Mutating a minibinder against a putative pyridoxamine 5'-phosphate oxidase domain

The site posed a problem of mixed chemistry. Its strands displayed small hydrophobic side chains among arginines and other charged residues, while the neighbouring helices and loops presented aromatic rings and carboxylates. A binder had to cover the greasy surface while accommodating polar groups that are costly to take out of water.

The target was a pyridoxamine 5'-phosphate oxidase putative domain-containing protein from Sphaerotilaceae, and the binder was an 85-residue minibinder. All structures and effects on binding described here came from computer prediction, and none was measured in a laboratory.

Target sequence: MPRLPTDWTAHLESGVSHRLGGSHADGQPEICRGLAAQALPDGRVEVLLAANVADRLLDAVRENGRIAYVAAQPGSHRTLHVKGLDAEVFATTPAHGQLFERCRERFIARVEPYGFSRASIMAIWYDLDVHCLTGIRFTPCGAWDQTPGPGAGQAVELLR

Starting binder: MRELDEDLLLLEIPTFIDLEGRLVKVYEIVHRERGSLLVSISRPDGEVVVRVSSARGREPRTEEYVIERDTLEEVVRVVRRFLGE

Here is the predicted structure of the unmutated complex.
Amino acid sequence: MPRLPTDWTAHLESGVSHRLGGSHADGQPEICRGLAAQALPDGRVEVLLAANVADRLLDAVRENGRIAYVAAQPGSHRTLHVKGLDAEVFATTPAHGQLFERCRERFIARVEPYGFSRASIMAIWYDLDVHCLTGIRFTPCGAWDQTPGPGAGQAVELLR
Amino acid sequence: MRELDEDLLLLEIPTFIDLEGRLVKVYEIVHRERGSLLVSISRPDGEVVVRVSSARGREPRTEEYVIERDTLEEVVRVVRRFLGE
């Protein structure tokens, strides 16, 4: 199973913005904010999102299994792009709720220095129904470092 | 973080998502009172299409706009229309 390098695995939980993209059969794009992510021991990536805002993306994933994912750190702009061809929608567990909370706290810590209070961050980014958490899980089939700078767009070698 | 005007901030520089060869530019634009907006820009058939999405609470909202140029100034105008301004 292809796997992200360890430093990019750590990046997913480091306090990043999460963005997901998919396409319907007619090419219509669907872009959605993710809320948390992790890499599993088997190398699959899981991304959590609020189902109530993601219905069209989830439908596209169920139809064709294609997913694009981007994780970017506020401030540093360190950015990973990952793609999958075997994506599936899954129901979250209590452990995923704990993952969401960890990712949220790290995002808060990363954004607070830019002049946001915790209350403001919760109102801006986390005014959502946590009972709507759902997940997309996929094997990385390609990954790229999109951090701005000389190496932007460089392929990340997946471990085998 | 970059201030765009009095109540709008750009969370970070834009990112790009590759959807089977089609690059979609994505911004996260923050309104301090109205929440975070996910803004995507794509070019189906040569037109510049901006999609603005709000995910506040249980009332998600998404709208699409066609603009003439892919500039941050035009994106801000679209965000203001989405917000009813």
């Amino acid at each position: 199973m292809p796997r992200l390098p360890t430093d990019w695995t750590a990046h997913l939980e480091s306090g990043v913005s999460h963005r997901l993209g998919g396409s319907h059969a007619d090419g219509q794009p669907e872009i959605c904010r993710g809320l948390a992510a992790q890499a599993l021991p088997d190398g699959r990536v899981e991304v959590l999102l609020a189902a109530n805002v993601a219905d069209r993306l989830l439908d596209a994933v169920r139809e064709n299994g294609r997913i694009a994912y981007v994780a970017a750190q506020p401030g540093s702009h360190r950015t990973l792009h990952v793609k999958g061809l075997d994506a599936e929608v899954f129901a979250t567990t209590p452990a995923h709720g704990q993952l969401f909370e960890r990712c949220r706290e790290r995002f808060i810590a990363r954004v607070e220095p830019y002049g946001f209070s915790r209350a403001s961050i919760m109102a801006i980014w986390y005014d959502l129904d946590v009972h709507c958490l759902t997940g997309i899980r996929f094997t990385p089939c390609g990954a790229w470092d999109q951090t701005p700078g000389p190496g932007a767009g460089q392929a990340v070698e997946l471990l085998r | 973080m970059r201030e765009l005007d009095e109540d709008l901030l750009l969370l970070e520089i834009p990112t790009f998502i590759d959807l089977e060869g089609r690059l979609v530019k994505v911004y996260e634009i923050v309104h301090r009172e109205r929440g975070s907006l996910l803004v995507s820009i794509s070019r189906p058939d040569g037109e510049v299409v901006v999609r603005v999405s709000s995910a506040r609470g249980r009332e998600p909202r998404t709208e699409e706009y066609v603009i003439e140029r892919d500039t941050l100034e035009e994106v801000v105008r679209v965000v203001r229309r989405f917000l009813g301004e």

A script chose the mutations. Each mutant was made from the current lead, meaning the best design up to that point, and was compared with it. Mutations were always in the binder.

1. Glu12Gln, in a binder loop, improved the modelled interface. The glutamate had formed a hydrogen bond to target Ser17 and a salt bridge with target Arg19, and the neutral amide kept only the hydrogen bond. Binder Glu28 also paired with that arginine in the starting design, so another carboxylate may not have repaid the cost of shedding its water. This mutant became the current lead.

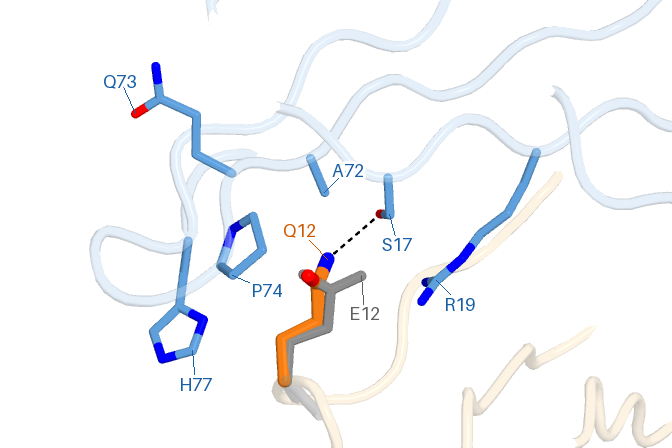
Glu12Gln, with the old side chain in gray, the new one in orange, and target residues including Ser17, Arg19 and His77 in blue. Each close-up shows one of several predicted models, with close polar atoms joined by dashes; the text goes by what most predictions agree on, which may be fewer bonds.

2. Glu20Tyr, Arg56His and Arg58Leu, all in loops, were together predicted to impair binding. The original residues had formed salt bridges with target Arg66, Asp127 and Asp129, respectively. Tyr20 lay against target Arg66, Lys83 and Leu85 and hydrogen-bonded to the backbone of Ile67 and Gly84, but His56 only grazed the target and Leu58 found no lasting partner. The new contacts apparently did not make up for the lost charge pairs, though no single mutation could be blamed. The mutant was dropped.

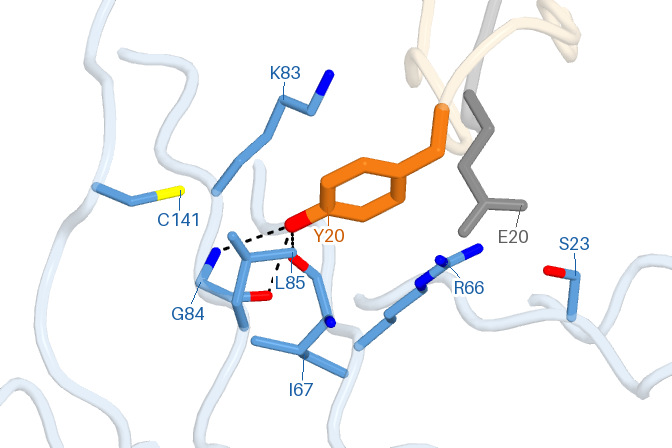
Glu20Tyr beside target Arg66, Ile67, Lys83, Gly84 and Leu85.

3. With Leu11Phe and Arg58Gly in loops and Phe16Tyr in a strand, the modelled interface was about as good as before. Phe11 kept the leucine's contacts with target Pro74 and Trp125 and also reached Phe107 and Val111. Either ring at position 16 only brushed the target, while Gly58 exchanged the salt bridge with target Asp129 for a backbone hydrogen bond to Asn52. Some packing was lost elsewhere, so gains and losses may have cancelled. None was kept.

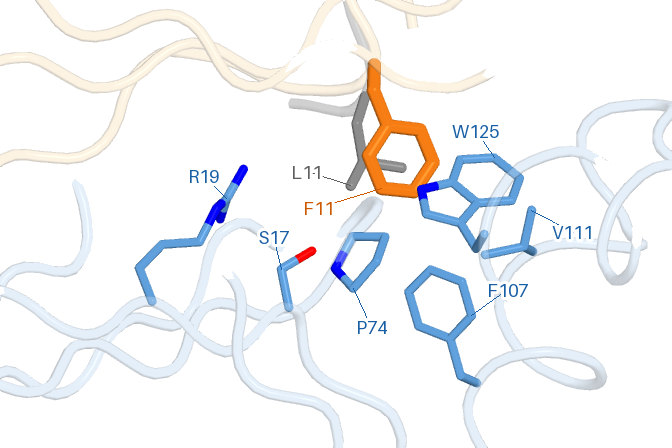
Leu11Phe among target Pro74, Phe107, Val111 and Trp125.

4. The loop mutation Arg32Leu left predicted binding essentially unchanged. The arginine had rested against target Phe116, whereas the shorter leucine only skimmed Phe116 and Ile124. That contact seemed to contribute little, and the current lead stood.

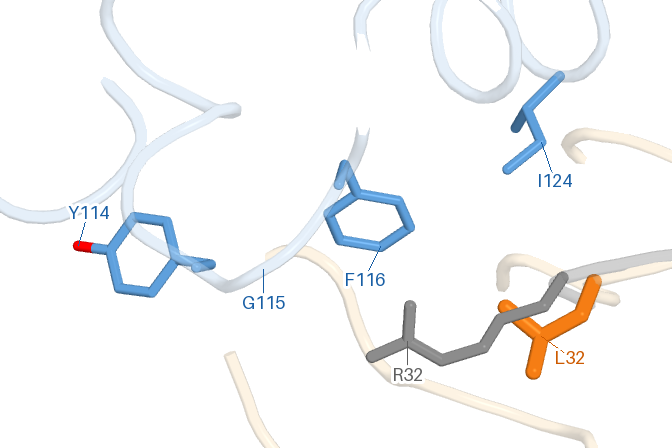
Arg32Leu near target Tyr114, Phe116 and Ile124.

5. Ala55Ser, also in a loop, made no appreciable difference to the modelled interface. Both small side chains sat against target Val53, and the added hydroxyl found no hydrogen-bond partner on the target, which may explain why it brought no benefit. Alanine was retained.

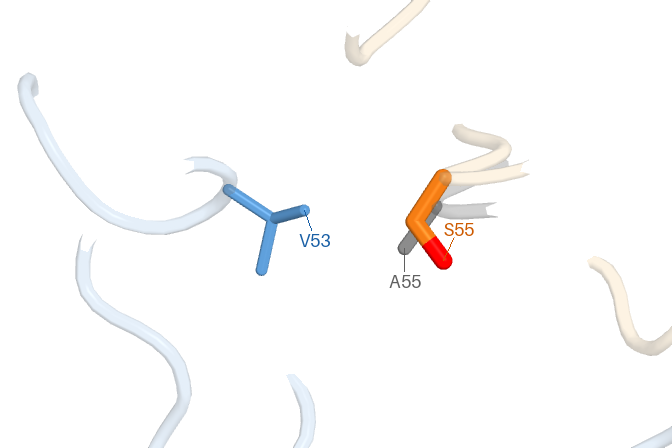
Ala55Ser next to target Val53.

6. When the strand mutation Phe16Leu was combined with the loop mutations Glu20Leu and Arg32Gln, the modelled interface deteriorated sharply. Leu20 touched target Ser23 and Arg66 but could not replace the salt bridge to the arginine. Position 16 remained marginal, and Gln32 lost the contact with target Phe116. Elsewhere, binder Met1 came away from target Val111 and Tyr114, and binder Leu11 from target Pro74. Because Arg32 had already proved replaceable and mutant 2 had also removed Glu20, the missing carboxylate was a plausible cause, although it was not isolated. All three were discarded.

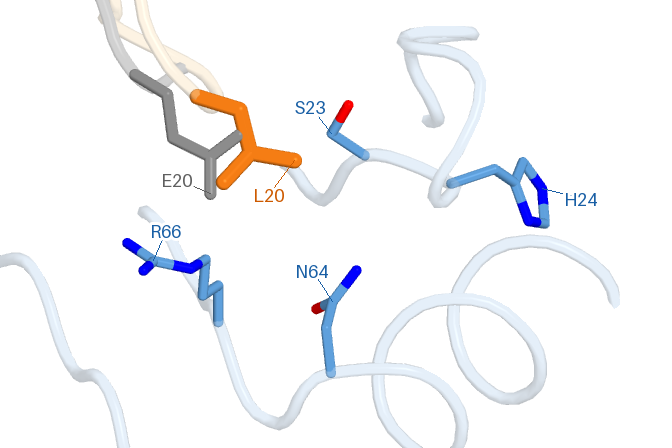
Glu20Leu with target Ser23, His24, Asn64 and Arg66.

7. On its own, Arg58Gly was predicted to neither improve nor impair binding. As in mutant 3, the loop gave up its packing and salt bridge with target Asp129 and made a backbone hydrogen bond to target Asn52. Salt bridges exposed to water are often worth little, and the new bond may have covered the loss. The current lead kept its arginine.

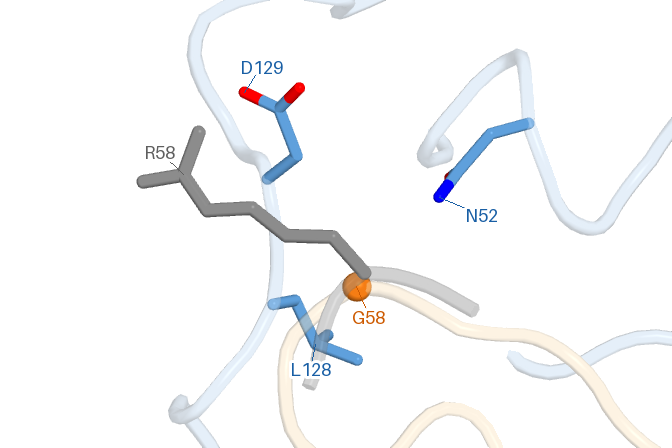
Arg58Gly alongside target Asn52, Leu128 and Asp129.

8. The modelled interface held steady with Ile13Val. In this loop, isoleucine had touched target His77 and Pro148, while valine, one carbon smaller, reached only His77. The proline contact therefore appeared dispensable. The mutation was not carried forward.

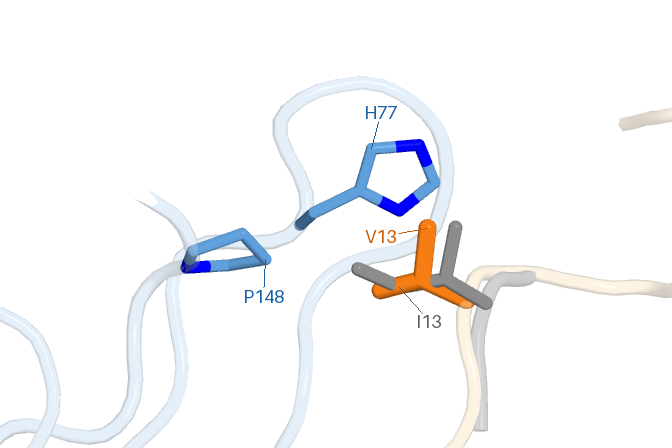
Ile13Val with target His77 and Pro148.

9. Ala55Tyr had little effect on predicted binding. The tyrosine preserved the contact with target Val53, lay against target Arg33 and hydrogen-bonded to its backbone. Meanwhile, packing was lost between binder Asp18 and target Lys83, and between binder Val26 and target Ile31. With serine and tyrosine both tolerated, this loop position seemed permissive, and it stayed as alanine.

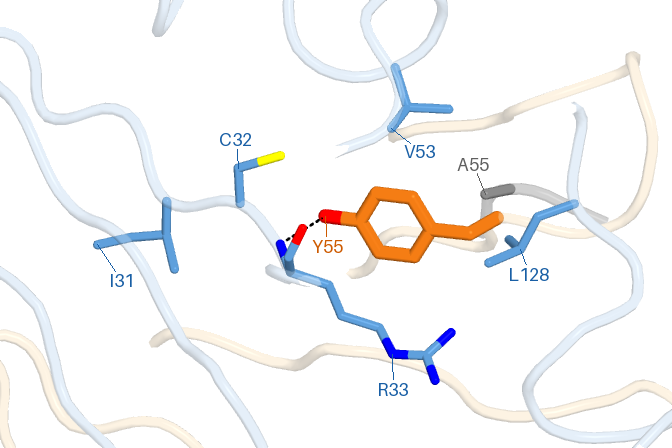
Ala55Tyr near target Ile31, Arg33 and Val53.

10. Val26Met, in a strand, was predicted to impair binding. Valine had fitted against target Arg19 and Ile31, and methionine kept both while extending to Val70. On the neighbouring binder strand, however, Thr15 lost target Val70, and Ile17 shifted from target Arg19 and Ile31 to Ala68. The longer side chain probably crowded a surface that its neighbours already covered, and it also gave up the beta-branching that suits a strand. Valine stayed.

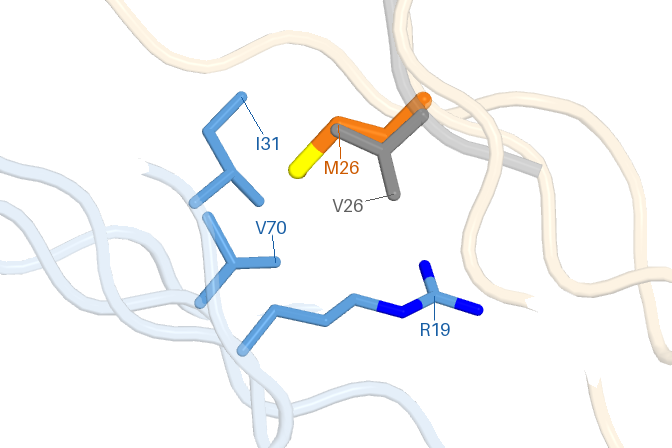
Val26Met facing target Arg19, Ile31 and Val70.

11. Met1Trp, at the binder's N-terminus, caused a large deterioration in the modelled interface. Methionine had nestled against target Val111, Tyr114 and Phe116. Tryptophan kept the aromatic partners but traded Val111 for Trp125, while binder Leu11 lost target Pro74 and binder Ser36 lost its packing with target Trp125. The broad, rigid indole may have fitted this hydrophobic patch less well than a flexible chain did. The mutant was set aside.

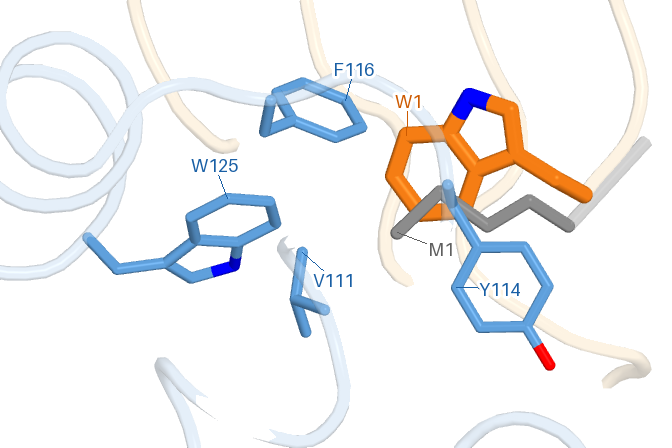
Met1Trp among target Val111, Tyr114, Phe116 and Trp125.

12. Ile13Pro in a loop, with Ser36Leu and Ser42Trp in a strand, was predicted to improve binding. Pro13 kept target His77 and let go of Pro148. Ser36 had touched target Trp125 and made a backbone-to-backbone hydrogen bond with Ile124; leucine lost that bond but lay against Arg33, Ile124 and Trp125. Trp42 covered target Pro29, which the serine had scarcely reached. In addition, binder Leu11 moved from target Pro74 to Val111 and Tyr114, and binder Gln12 gained a hydrogen bond to the backbone of target Ala72. Greater hydrophobic burial and a stiffer loop were both plausible reasons, but their shares could not be separated. The mutant became the current lead, carrying these three mutations along with Gln12.

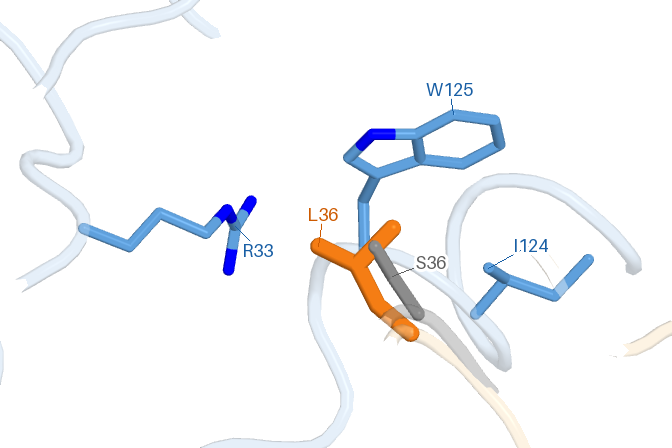
Ser36Leu beside target Arg33, Ile124 and Trp125.

13. Glu20Asp, Leu36Val and Pro60Leu gave a modelled interface on a par with the current lead. Asp20 maintained the salt bridge with target Arg66, and Leu60, in a loop, touched target Val53 as the proline had. Val36 held the same packing partners as leucine and restored the backbone hydrogen bond with target Ile124. Each replacement conserved the main chemistry of its position, which probably explained the even result. None was adopted.

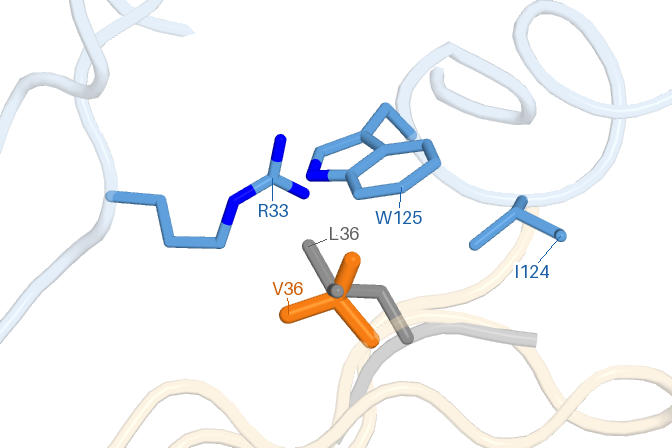
Leu36Val with target Arg33, Ile124 and Trp125.

14. Predicted binding hardly moved with Pro13Arg, Ile17Val and Arg58Asn. Arg13 added target Pro148 to the His77 contact, and Val17, in a strand, still met target Ile31. Asn58 stayed against target Asp129 but lacked the salt bridge that the arginine now made with Asp127. Unless opposing effects had cancelled, neither the proline at 13 nor the charge at 58 was essential. The current lead was unchanged.

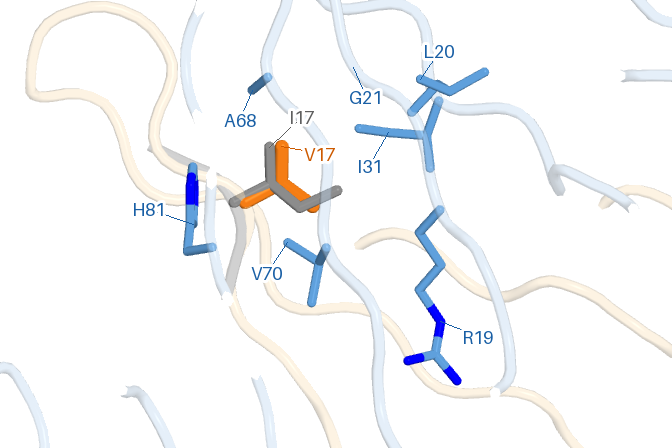
Ile17Val among target Arg19, Ile31, Ala68 and Val70.

15. Ile17Leu was neutral for predicted binding. Isoleucine had contacted target Ile31, whereas leucine also reached Arg19, Leu20, Ala68, Tyr69 and Val70, and binder Phe16 gained a backbone hydrogen bond to target Gln146. The contacts did not explain why this wider footprint brought no gain. Isoleucine was kept.

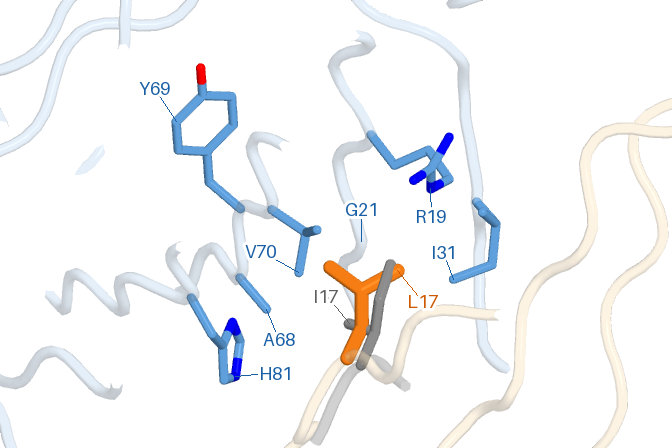
Ile17Leu facing target Arg19, Ile31, Ala68, Tyr69 and Val70.

16. Met1Phe, Arg22Lys and Arg58His together left the modelled interface no better and no worse. Phe1 retained target Tyr114 but lost Phe116. In a strand, Lys22 gave up the arginine's hydrogen bond to the backbone of target Gly27. His58 lost the salt bridge with target Asp127, lay against Leu128 and Asp129, and hydrogen-bonded to the latter's backbone. A ring was thus tolerated at position 1 in this setting, hinting that tryptophan's trouble had been its size or shape. The mutant was not taken further.

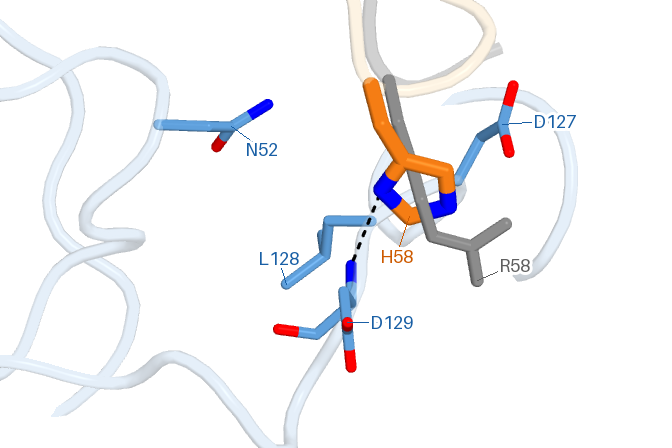
Arg58His near target Asp127, Leu128 and Asp129.

17. Arg58Gly, now made in the newer lead, again produced no real change in predicted binding. The salt bridge with target Asp127 and the contact with Asp129 gave way to the backbone hydrogen bond with target Asn52. The same outcome in both backgrounds suggested that this loop position did not need a side chain. The mutation was not retained.

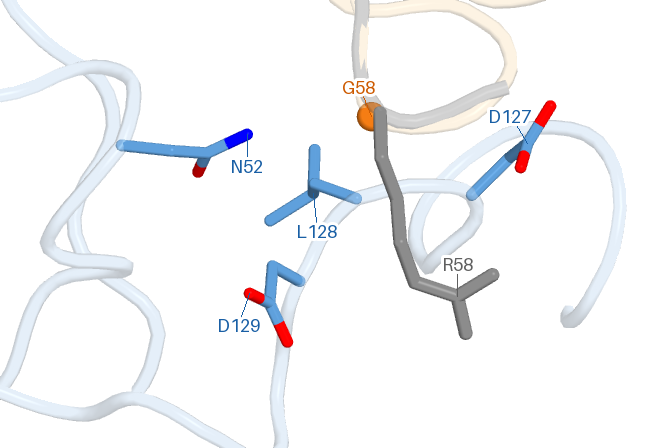
Arg58Gly with target Asn52, Asp127, Leu128 and Asp129.

18. With Glu20Asp alone, the modelled interface stayed level. The shorter side chain no longer lay along target Arg66 but still formed the salt bridge. Taken with mutants 2, 6 and 13, this suggested that charge mattered more than length here. The current lead kept its glutamate.

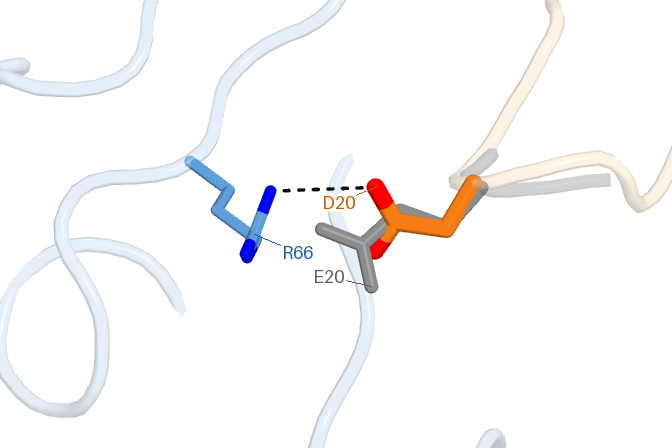
Glu20Asp next to target Arg66.

The best design overall was mutant 12, which differed from the start by Glu12Gln, Ile13Pro, Ser36Leu and Ser42Trp. It was predicted to bind far better than the starting design, and its interface was modelled with confidence.

Final binder: MRELDEDLLLLQPPTFIDLEGRLVKVYEIVHRERGLLLVSIWRPDGEVVVRVSSARGREPRTEEYVIERDTLEEVVRVVRRFLGE

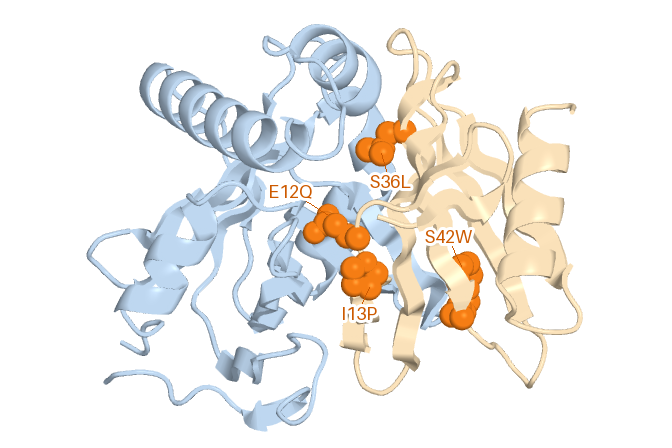
The final complex, with the target in pale blue, the binder in pale orange and the side chains that differ from the start as orange spheres.

The predictions favored a binder that covered the target's strands with compact side chains. Binder Ile17, Val24, Val26 and Leu38 surrounded target Ile31, while binder Thr15 and Glu28 gave target Arg19 a hydrogen bond and a salt bridge. Position 17 accepted valine or leucine, but position 26 did better with valine than with the longer methionine. Binder Met1, Leu9, Leu11 and Val30 supplied aliphatic partners for the target's aromatic patch of Tyr114, Phe116 and Trp125. The favored combination also placed leucine or valine at 36, against target Ile124 and Trp125, and tryptophan at 42, over target Pro29, although neither position was tested alone.

Among polar residues, the predictions favored a neutral amide over a carboxylate at binder position 12. They also pointed to an acid of either length at 20, opposite target Arg66, with the caveat that this charge was only ever removed alongside other mutations. Binder positions 13, 32, 55 and 58 appeared permissive. The changes to avoid were tryptophan at position 1, methionine at 26 and, more tentatively, an uncharged residue at 20.